User: The target is a DUF1499 domain-containing protein from Actinomycetes, possibly just one domain. How does the starting nanobody sit on it?

Target: MGFTASTTQAFQYSLPYEQVFNAAMSALQAVDKATLTGADINARFITFETPFSFTSYGERIVVGFIPNEQGVIVEVTCTTKGMPNLMQNGRNRKLIARFMDALSGLVQSTAVEVTAS

Starting nanobody: QVQLVETGGGLVQPGGSLRLSCTASGFTFSNAYMNWVRQAPGKGLEWLSGITTKGGATYYADSVKGRFTISRDNAKNTLYLQMNSLQPDDTAVYFCARQDFYDDGSLSFYWGQGTQVTVSS

Predicted complex (target, then binder):
Amino acid sequence: MGFTASTTQAFQYSLPYEQVFNAAMSALQAVDKATLTGADINARFITFETPFSFTSYGERIVVGFIPNEQGVIVEVTCTTKGMPNLMQNGRNRKLIARFMDALSGLVQSTAVEVTAS
Amino acid sequence: QVQLVETGGGLVQPGGSLRLSCTASGFTFSNAYMNWVRQAPGKGLEWLSGITTKGGATYYADSVKGRFTISRDNAKNTLYLQMNSLQPDDTAVYFCARQDFYDDGSLSFYWGQGTQVTVSS
């Protein structure tokens, strides 16, 4: 089917994990109407969501962090809270881009997109 | 003109069941993806369930999965929601909604008038 529920993208930063995690907690505020639903620096995740509205099913976002020798990979999965649909991949990618632009701005560094796990 | 009319709401005790209906007119019902959405007092909208044009796939929010069942009868232009094991938290106005697109292709929804469900001892 050409219908999408979920989109995952991953980005490598050359920065320490805890710095990137703390900035990501602030970066989610750049996503319109985002609400934090969970975070654990030791388990290396942040979750947030956007609401159902006249123009969206709403999304659930999971941000995972994978420390490595180069720094940390930020893996972002954006999933519709409703039905899979033809517009969802585009919405998911725009949301991820908004979040990542804010994160990169906060840490004053540009991430390199990498293959998601 | 397009109309979606929800019926079947009412007062029910905790643990009870209700079946909601949504009768559609003014468009080709069998070509539309249909949804149930609710709004509890003082809260935002909550998507509950969706169903494809012929009913081949159904989708549920975690909050209702296993308790609610969406279905449709395209010959009767009617969408259904069977709600079991109702709890006070399920108290809300329930809407059916047709998935649409704006002229620019972006996603939108057309809403019914809603029906009140109240779960209370």
């Amino acid at each position: 089917m050409g219908f999408t529920a979920s989109t995952t993208q991953a980005f490598q930063y050359s920065l320490p994990y805890e710095q990137v995690f703390n900035a990501a907690m602030s970066a989610l505020q750049a996503v319109d109407k985002a609400t934090l639903t969970g975070a654990d620096i030791n388990a290396r995740f942040i979750t947030f969501e956007t609401p159902f509205s006249f123009t969206s099913y709403g999304e659930r976002i999971v941000v995972g962090f994978i420390p490595n020798e180069q720094g940390v990979i930020v893996e972002v999965t954006c999933t519709t809270k409703g039905m899979p649909n033809l517009m969802q991949n585009g919405r998911n990618r725009k949301l991820i881009a908004r979040f990542m632009d804010a994160l990169s701005g906060l840490v004053q560094s540009t991430a390199v997109e990498v293959t998601a796990s | 003109q397009v109309q979606l009319v929800e019926t079947g709401g009412g007062l029910v005790q905790p643990g009870g069941s209700l079946r909601l209906s949504c009768t559609a007119s003014g468009f080709t019902f069998s070509n539309a993806y249909m949804n149930w959405v609710r709004q509890a007092p003082g809260k935002g909208l909550e998507w509950l369930s969706g169903i494809t044009t012929k009913g081949g796939a159904t989708y549920y929010a975690d909050s209702v999965k296993g308790r609610f069942t969406i279905s449709r009868d395209n010959a009767k232009n009617t969408l259904y929601l069977q709600m079991n094991s109702l709890q006070p938290d399920d108290t809300a106005v329930y809407f059916c909604a047709r998935q649409d697109f704006y002229d620019d292709g972006s996603l939108s929804f057309y809403w019914g008038q809603g029906t009140q469900v109240t779960v209370s001892s």

Reply: It lies mainly against two target loops. With each chain numbered sequentially, binder framework residues V37, L45, W47 and W111 gather around target F52, joined by F109 of CDR3. Binder N35 and Q99 hydrogen-bond to target Y57, while binder Y33 and Y59 meet target M83. Structures and outcomes here are computed, not measured, with each effect coming from a comparison of modelled interfaces.

User: The first trial pairs binder swaps Y59→D and S108→L. What happens?

Reply: Y59 in CDR2 rests on target M83 and P84; S108 in CDR3 grazes target F54. Predicted affinity decreases sharply against the incumbent, the best design so far. No reliable pose emerges. A charge may suit that nonpolar patch poorly, but either swap could be responsible.

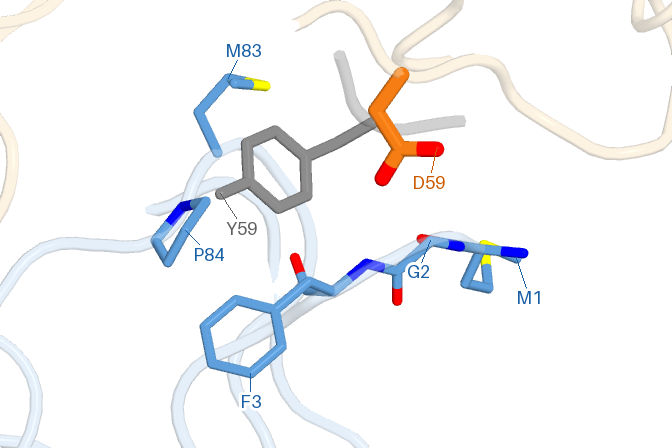
Y59→D near target F3, M83 and P84, with the old side chain gray, the new one orange and target residues blue. These views use one predicted model apiece and draw its polar contacts as dashes; only those that persist from model to model count as bonds in the text.

User: What about T53→V?

Reply: This CDR2 threonine has no lasting target contact. Predicted affinity is essentially unchanged. Valine makes none either, which probably explains why.

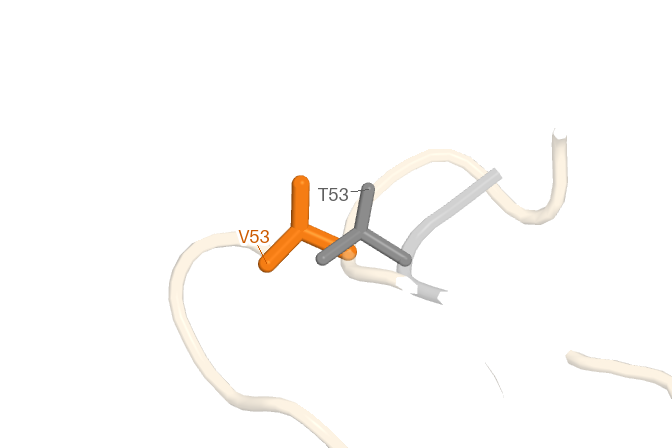
T53→V, with no target residue close enough to draw.

User: And I51→V?

Reply: I51, also in CDR2, only brushes target M83. Predicted affinity holds about level. Valine keeps that glancing contact, so the missing methyl seems unimportant. The starting design stays.

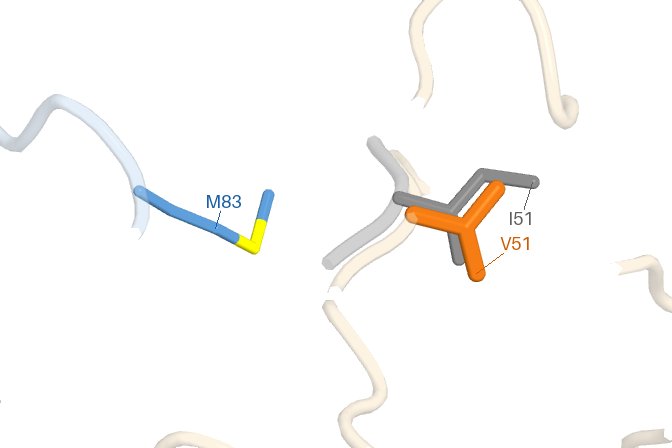
I51→V beside target M83.

User: How do Y59→R and G105→S fare?

Reply: Y59 covers target M83 and P84, and G105 in CDR3 skims target M87. Together the swaps decrease predicted affinity. The binder cannot be placed confidently, so contacts offer no explanation.

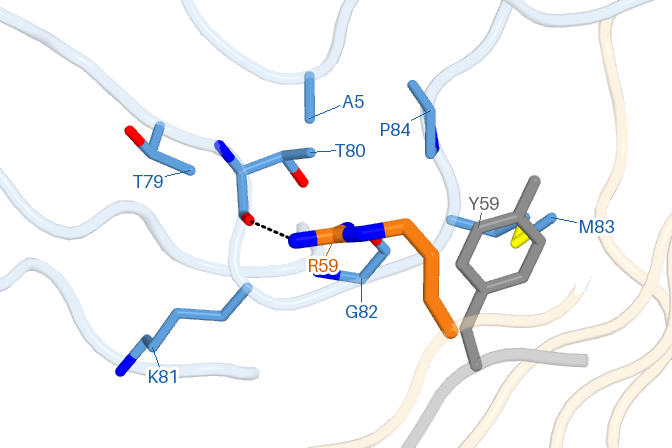
Y59→R near target K81, G82, M83 and P84.

User: What does Q99→W do?

Reply: Q99 in CDR3 lies against target Y57 and hydrogen-bonds to it. There is a large decrease in predicted affinity. The pose becomes uncertain, perhaps because tryptophan is too bulky here.

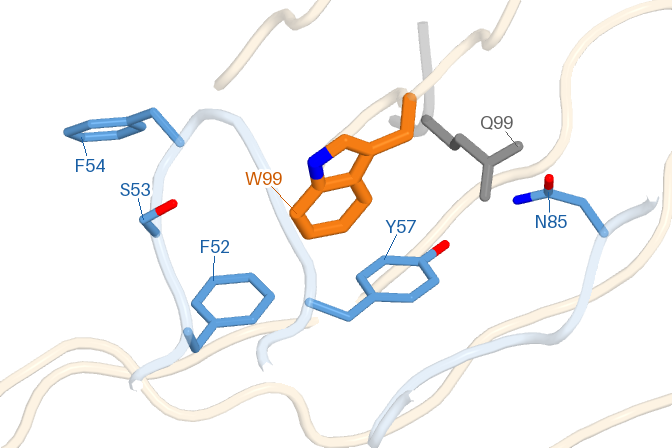
Q99→W near target F52, F54, Y57 and N85.

User: And Q99→V?

Reply: This removes the same hydrogen bond to target Y57. Predicted affinity increases greatly, making this the incumbent. Valine hardly reaches that tyrosine, but binder F101 moves onto it from target M87. Binder W47 gains target M83 and binder T52 gains target F3, though binder F109 loses its backbone hydrogen bond with target F54. A compact side chain may let its neighbours settle closer.

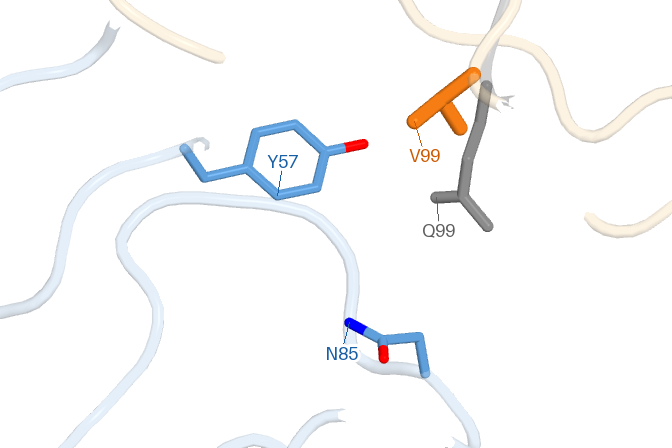
Q99→V near target Y57 and N85.

User: With V99 kept, what about F109→W?

Reply: F109 nestles among target F52, F54 and Y57. Predicted affinity decreases. Tryptophan retains those partners and adds a hydrogen bond to the backbone of target S53, so the contacts do not explain the loss.

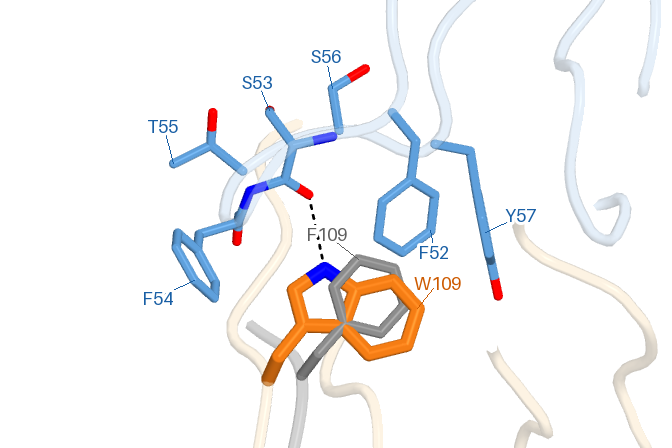
F109→W against the target loop from F52 to Y57.

User: What comes of Y59→M with G105→S?

Reply: In the incumbent, Y59 contacts target F3, M83 and P84, while G105 grazes target M87 and R91. Predicted affinity decreases steeply. M59 loses target M83, S105 has no steady partner, and the pose shifts, taking binder N35's hydrogen bond and W47's packing off target Y57. A flexible chain may replace a ring poorly, although the serine could contribute.

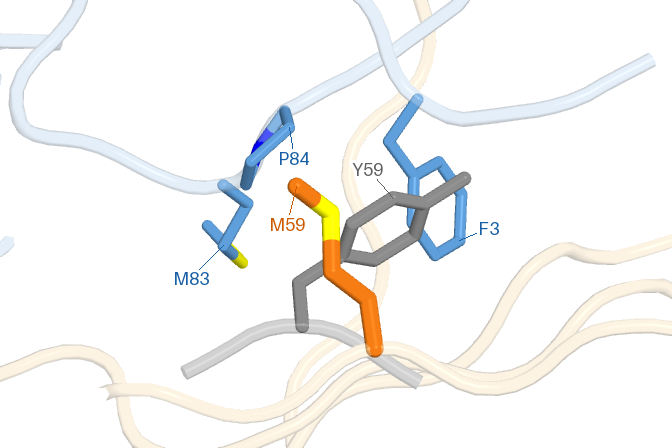
Y59→M beside target F3, M83 and P84.

User: And G55→S with Y59→F?

Reply: G55 in CDR2 has no stable contact; Y59 sits on target F3, M83 and P84. Predicted affinity increases, and both swaps join the incumbent. F59 keeps those partners, S55 gains none, and binder W47 now reaches target P84. Shedding the hydroxyl plausibly suits this nonpolar patch, but neither swap is tested alone.

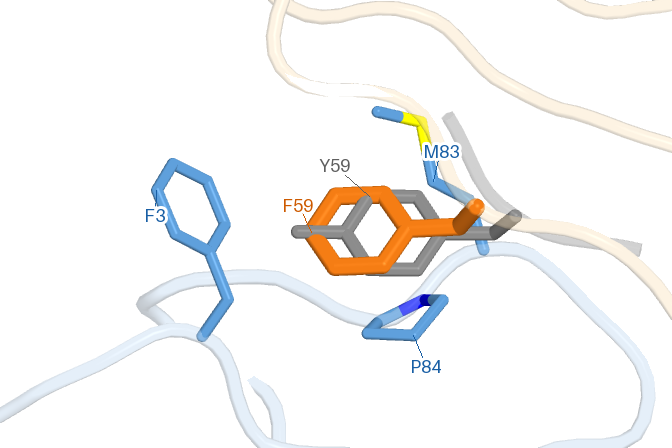
Y59→F beside target F3, M83 and P84.

User: How about N35→V and G50→D?

Reply: N35 in CDR1 hydrogen-bonds to target Y57, and G50 in CDR2 lightly touches target M83. The pair strongly decreases predicted affinity, leaving no dependable pose. Valine cannot make that bond, and aspartate may crowd a charge against methionine; either could matter.

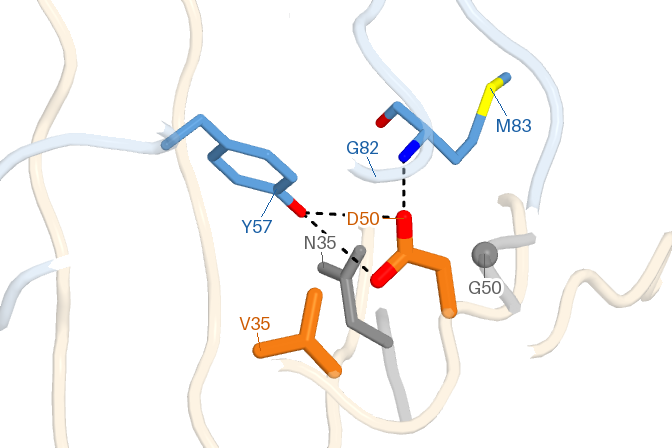
G50→D and N35→V near target Y57, G82 and M83.

User: What follows from Y33→I and T52→F?

Reply: Y33 in CDR1 leans on target F3 and M83; T52 in CDR2 also meets target F3. The result is a decrease in predicted affinity. The new phenylalanine reaches target F3, M83 and N85, but I33 keeps only target M83, which binder F101 loses. Removing the tyrosine ring may outweigh the added packing, though the effects cannot be separated.

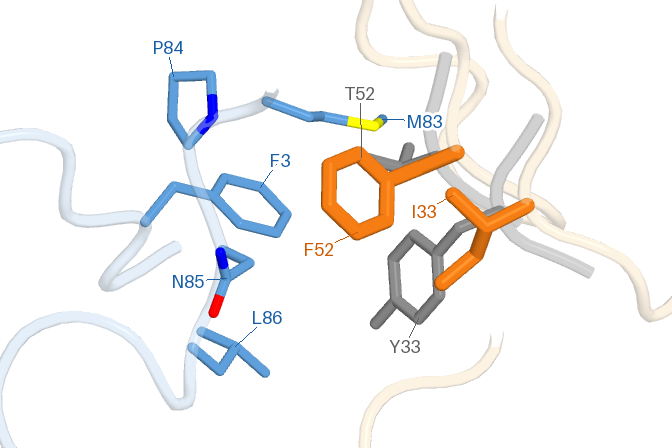
T52→F and Y33→I near target F3, M83 and N85.

User: What does F109→R change?

Reply: F109 now spans target F52, F54, T55, S56 and Y57. Predicted affinity decreases greatly. Arginine hydrogen-bonds to the backbone of target S53 but stays packed only against target F52. One polar bond seems poor compensation for broad aromatic contact.

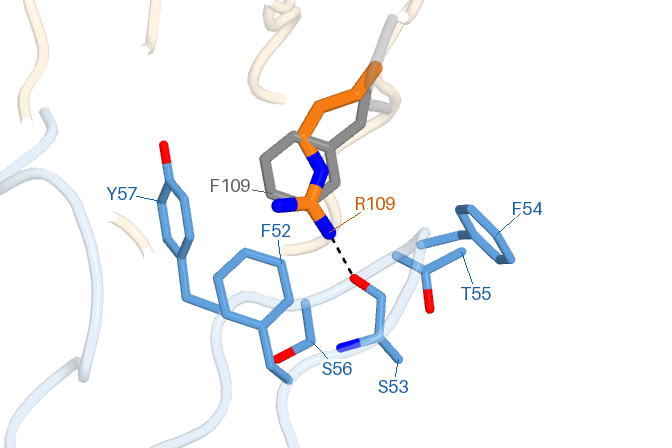
F109→R beside the target loop from F52 to Y57.

User: And F59→Y with S106→M?

Reply: F59 covers target F3, M83 and P84; S106 in CDR3 just reaches target R91. Predicted affinity decreases in this trial. Y59 misses target F3, and M106 finds no steady partner. Binder W47 also loses target P84, and binder G105 loses its backbone hydrogen bond to target R91. This fits a preference for phenylalanine, but disturbing CDR3 could equally explain it.

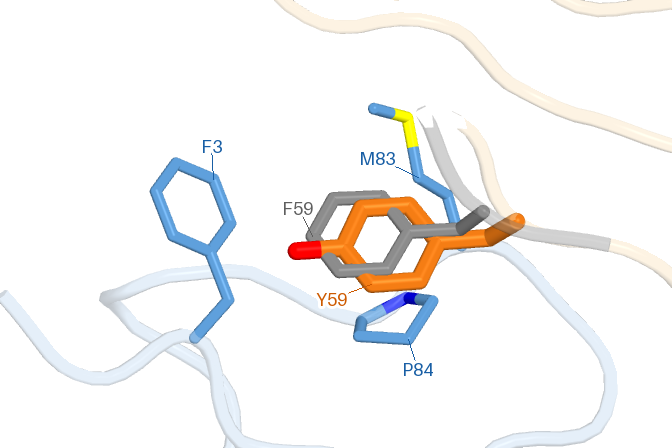
F59→Y near target F3, M83 and P84.

User: What about F59→V alone?

Reply: It replaces the ring bridging target F3, M83 and P84. A large decrease in predicted affinity follows. Valine reaches only target P84, which binder W47 loses, while binder Y33 and T52 both leave target F3. The ring appears to support the surrounding packing too.

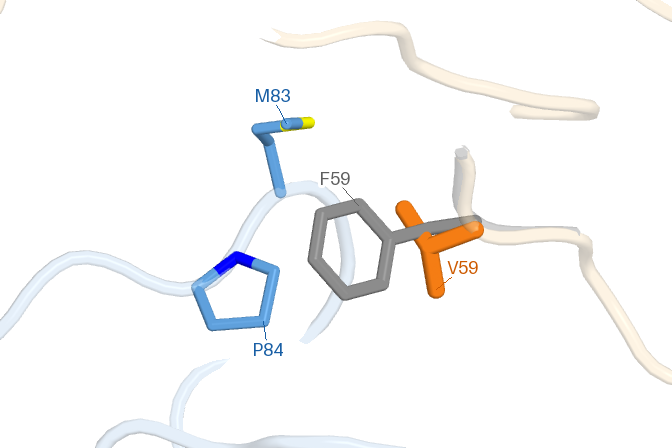
F59→V near target M83 and P84, with the old binder laid onto the new pose.

User: How does F109→Y fare?

Reply: F109 lies along target F52 and F54 through Y57. Predicted affinity decreases sharply. Tyrosine keeps only target Y57, and binder W111 loses target F52. Since tryptophan and arginine also fall short, the site may have little tolerance for extra bulk or polarity.

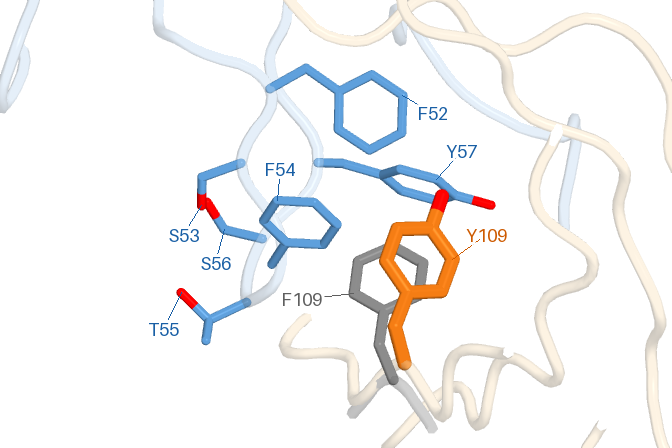
F109→Y beside the target loop from F52 to Y57.

User: And Y33→M?

Reply: Y33 touches target F3 and M83. This swap greatly decreases predicted affinity. Methionine loses target F3, and binder F101 leaves target M83. The same losses accompany isoleucine here, suggesting that the ring helps hold this patch together.

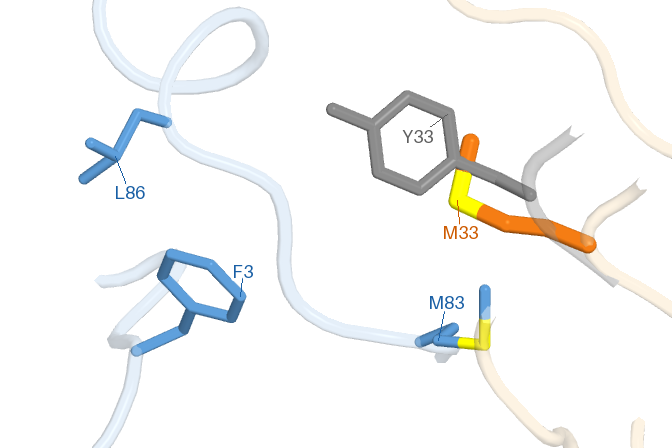
Y33→M near target F3, M83 and L86.

User: Which design is best overall?

Reply: The incumbent carrying G55→S, Y59→F and Q99→V. Its predicted affinity increases greatly over the start, and its interface is confidently modelled.

Final nanobody: QVQLVETGGGLVQPGGSLRLSCTASGFTFSNAYMNWVRQAPGKGLEWLSGITTKSGATFYADSVKGRFTISRDNAKNTLYLQMNSLQPDDTAVYFCARVDFYDDGSLSFYWGQGTQVTVSS

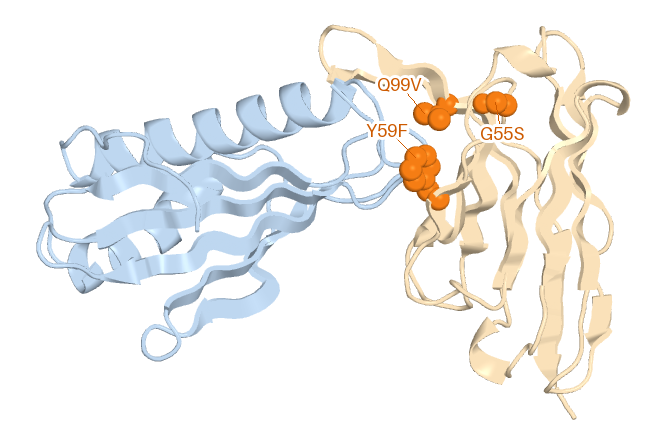
The final complex, with the target pale blue, the binder pale orange and side chains that differ from the start as orange spheres.

User: What does this target want from a binder?

Reply: The predictions favor aromatic packing on two patches. For the target loop from F52 to Y57, they favor phenylalanine at binder position 109, accompanied by framework V37, L45, W47 and W111. Nearby, compact valine at binder position 99 gives the clearest isolated gain, and binder N35 supplies a hydrogen bond that is probably worth keeping.

For target F3, M83 and P84, they favor rings at binder positions 33 and 59: tyrosine at 33 and, tentatively, phenylalanine over tyrosine at 59. Binder W47 and F101 bridge both patches, while the backbones of binder D104 and G105 hydrogen-bond to target K94 and R91, respectively.

On the binder, the predictions argue against tryptophan at 99, larger or more polar residues at 109, and removing the rings at 33 or 59. Charges at 50 or 59 also look unfavorable, though that evidence comes only from paired swaps.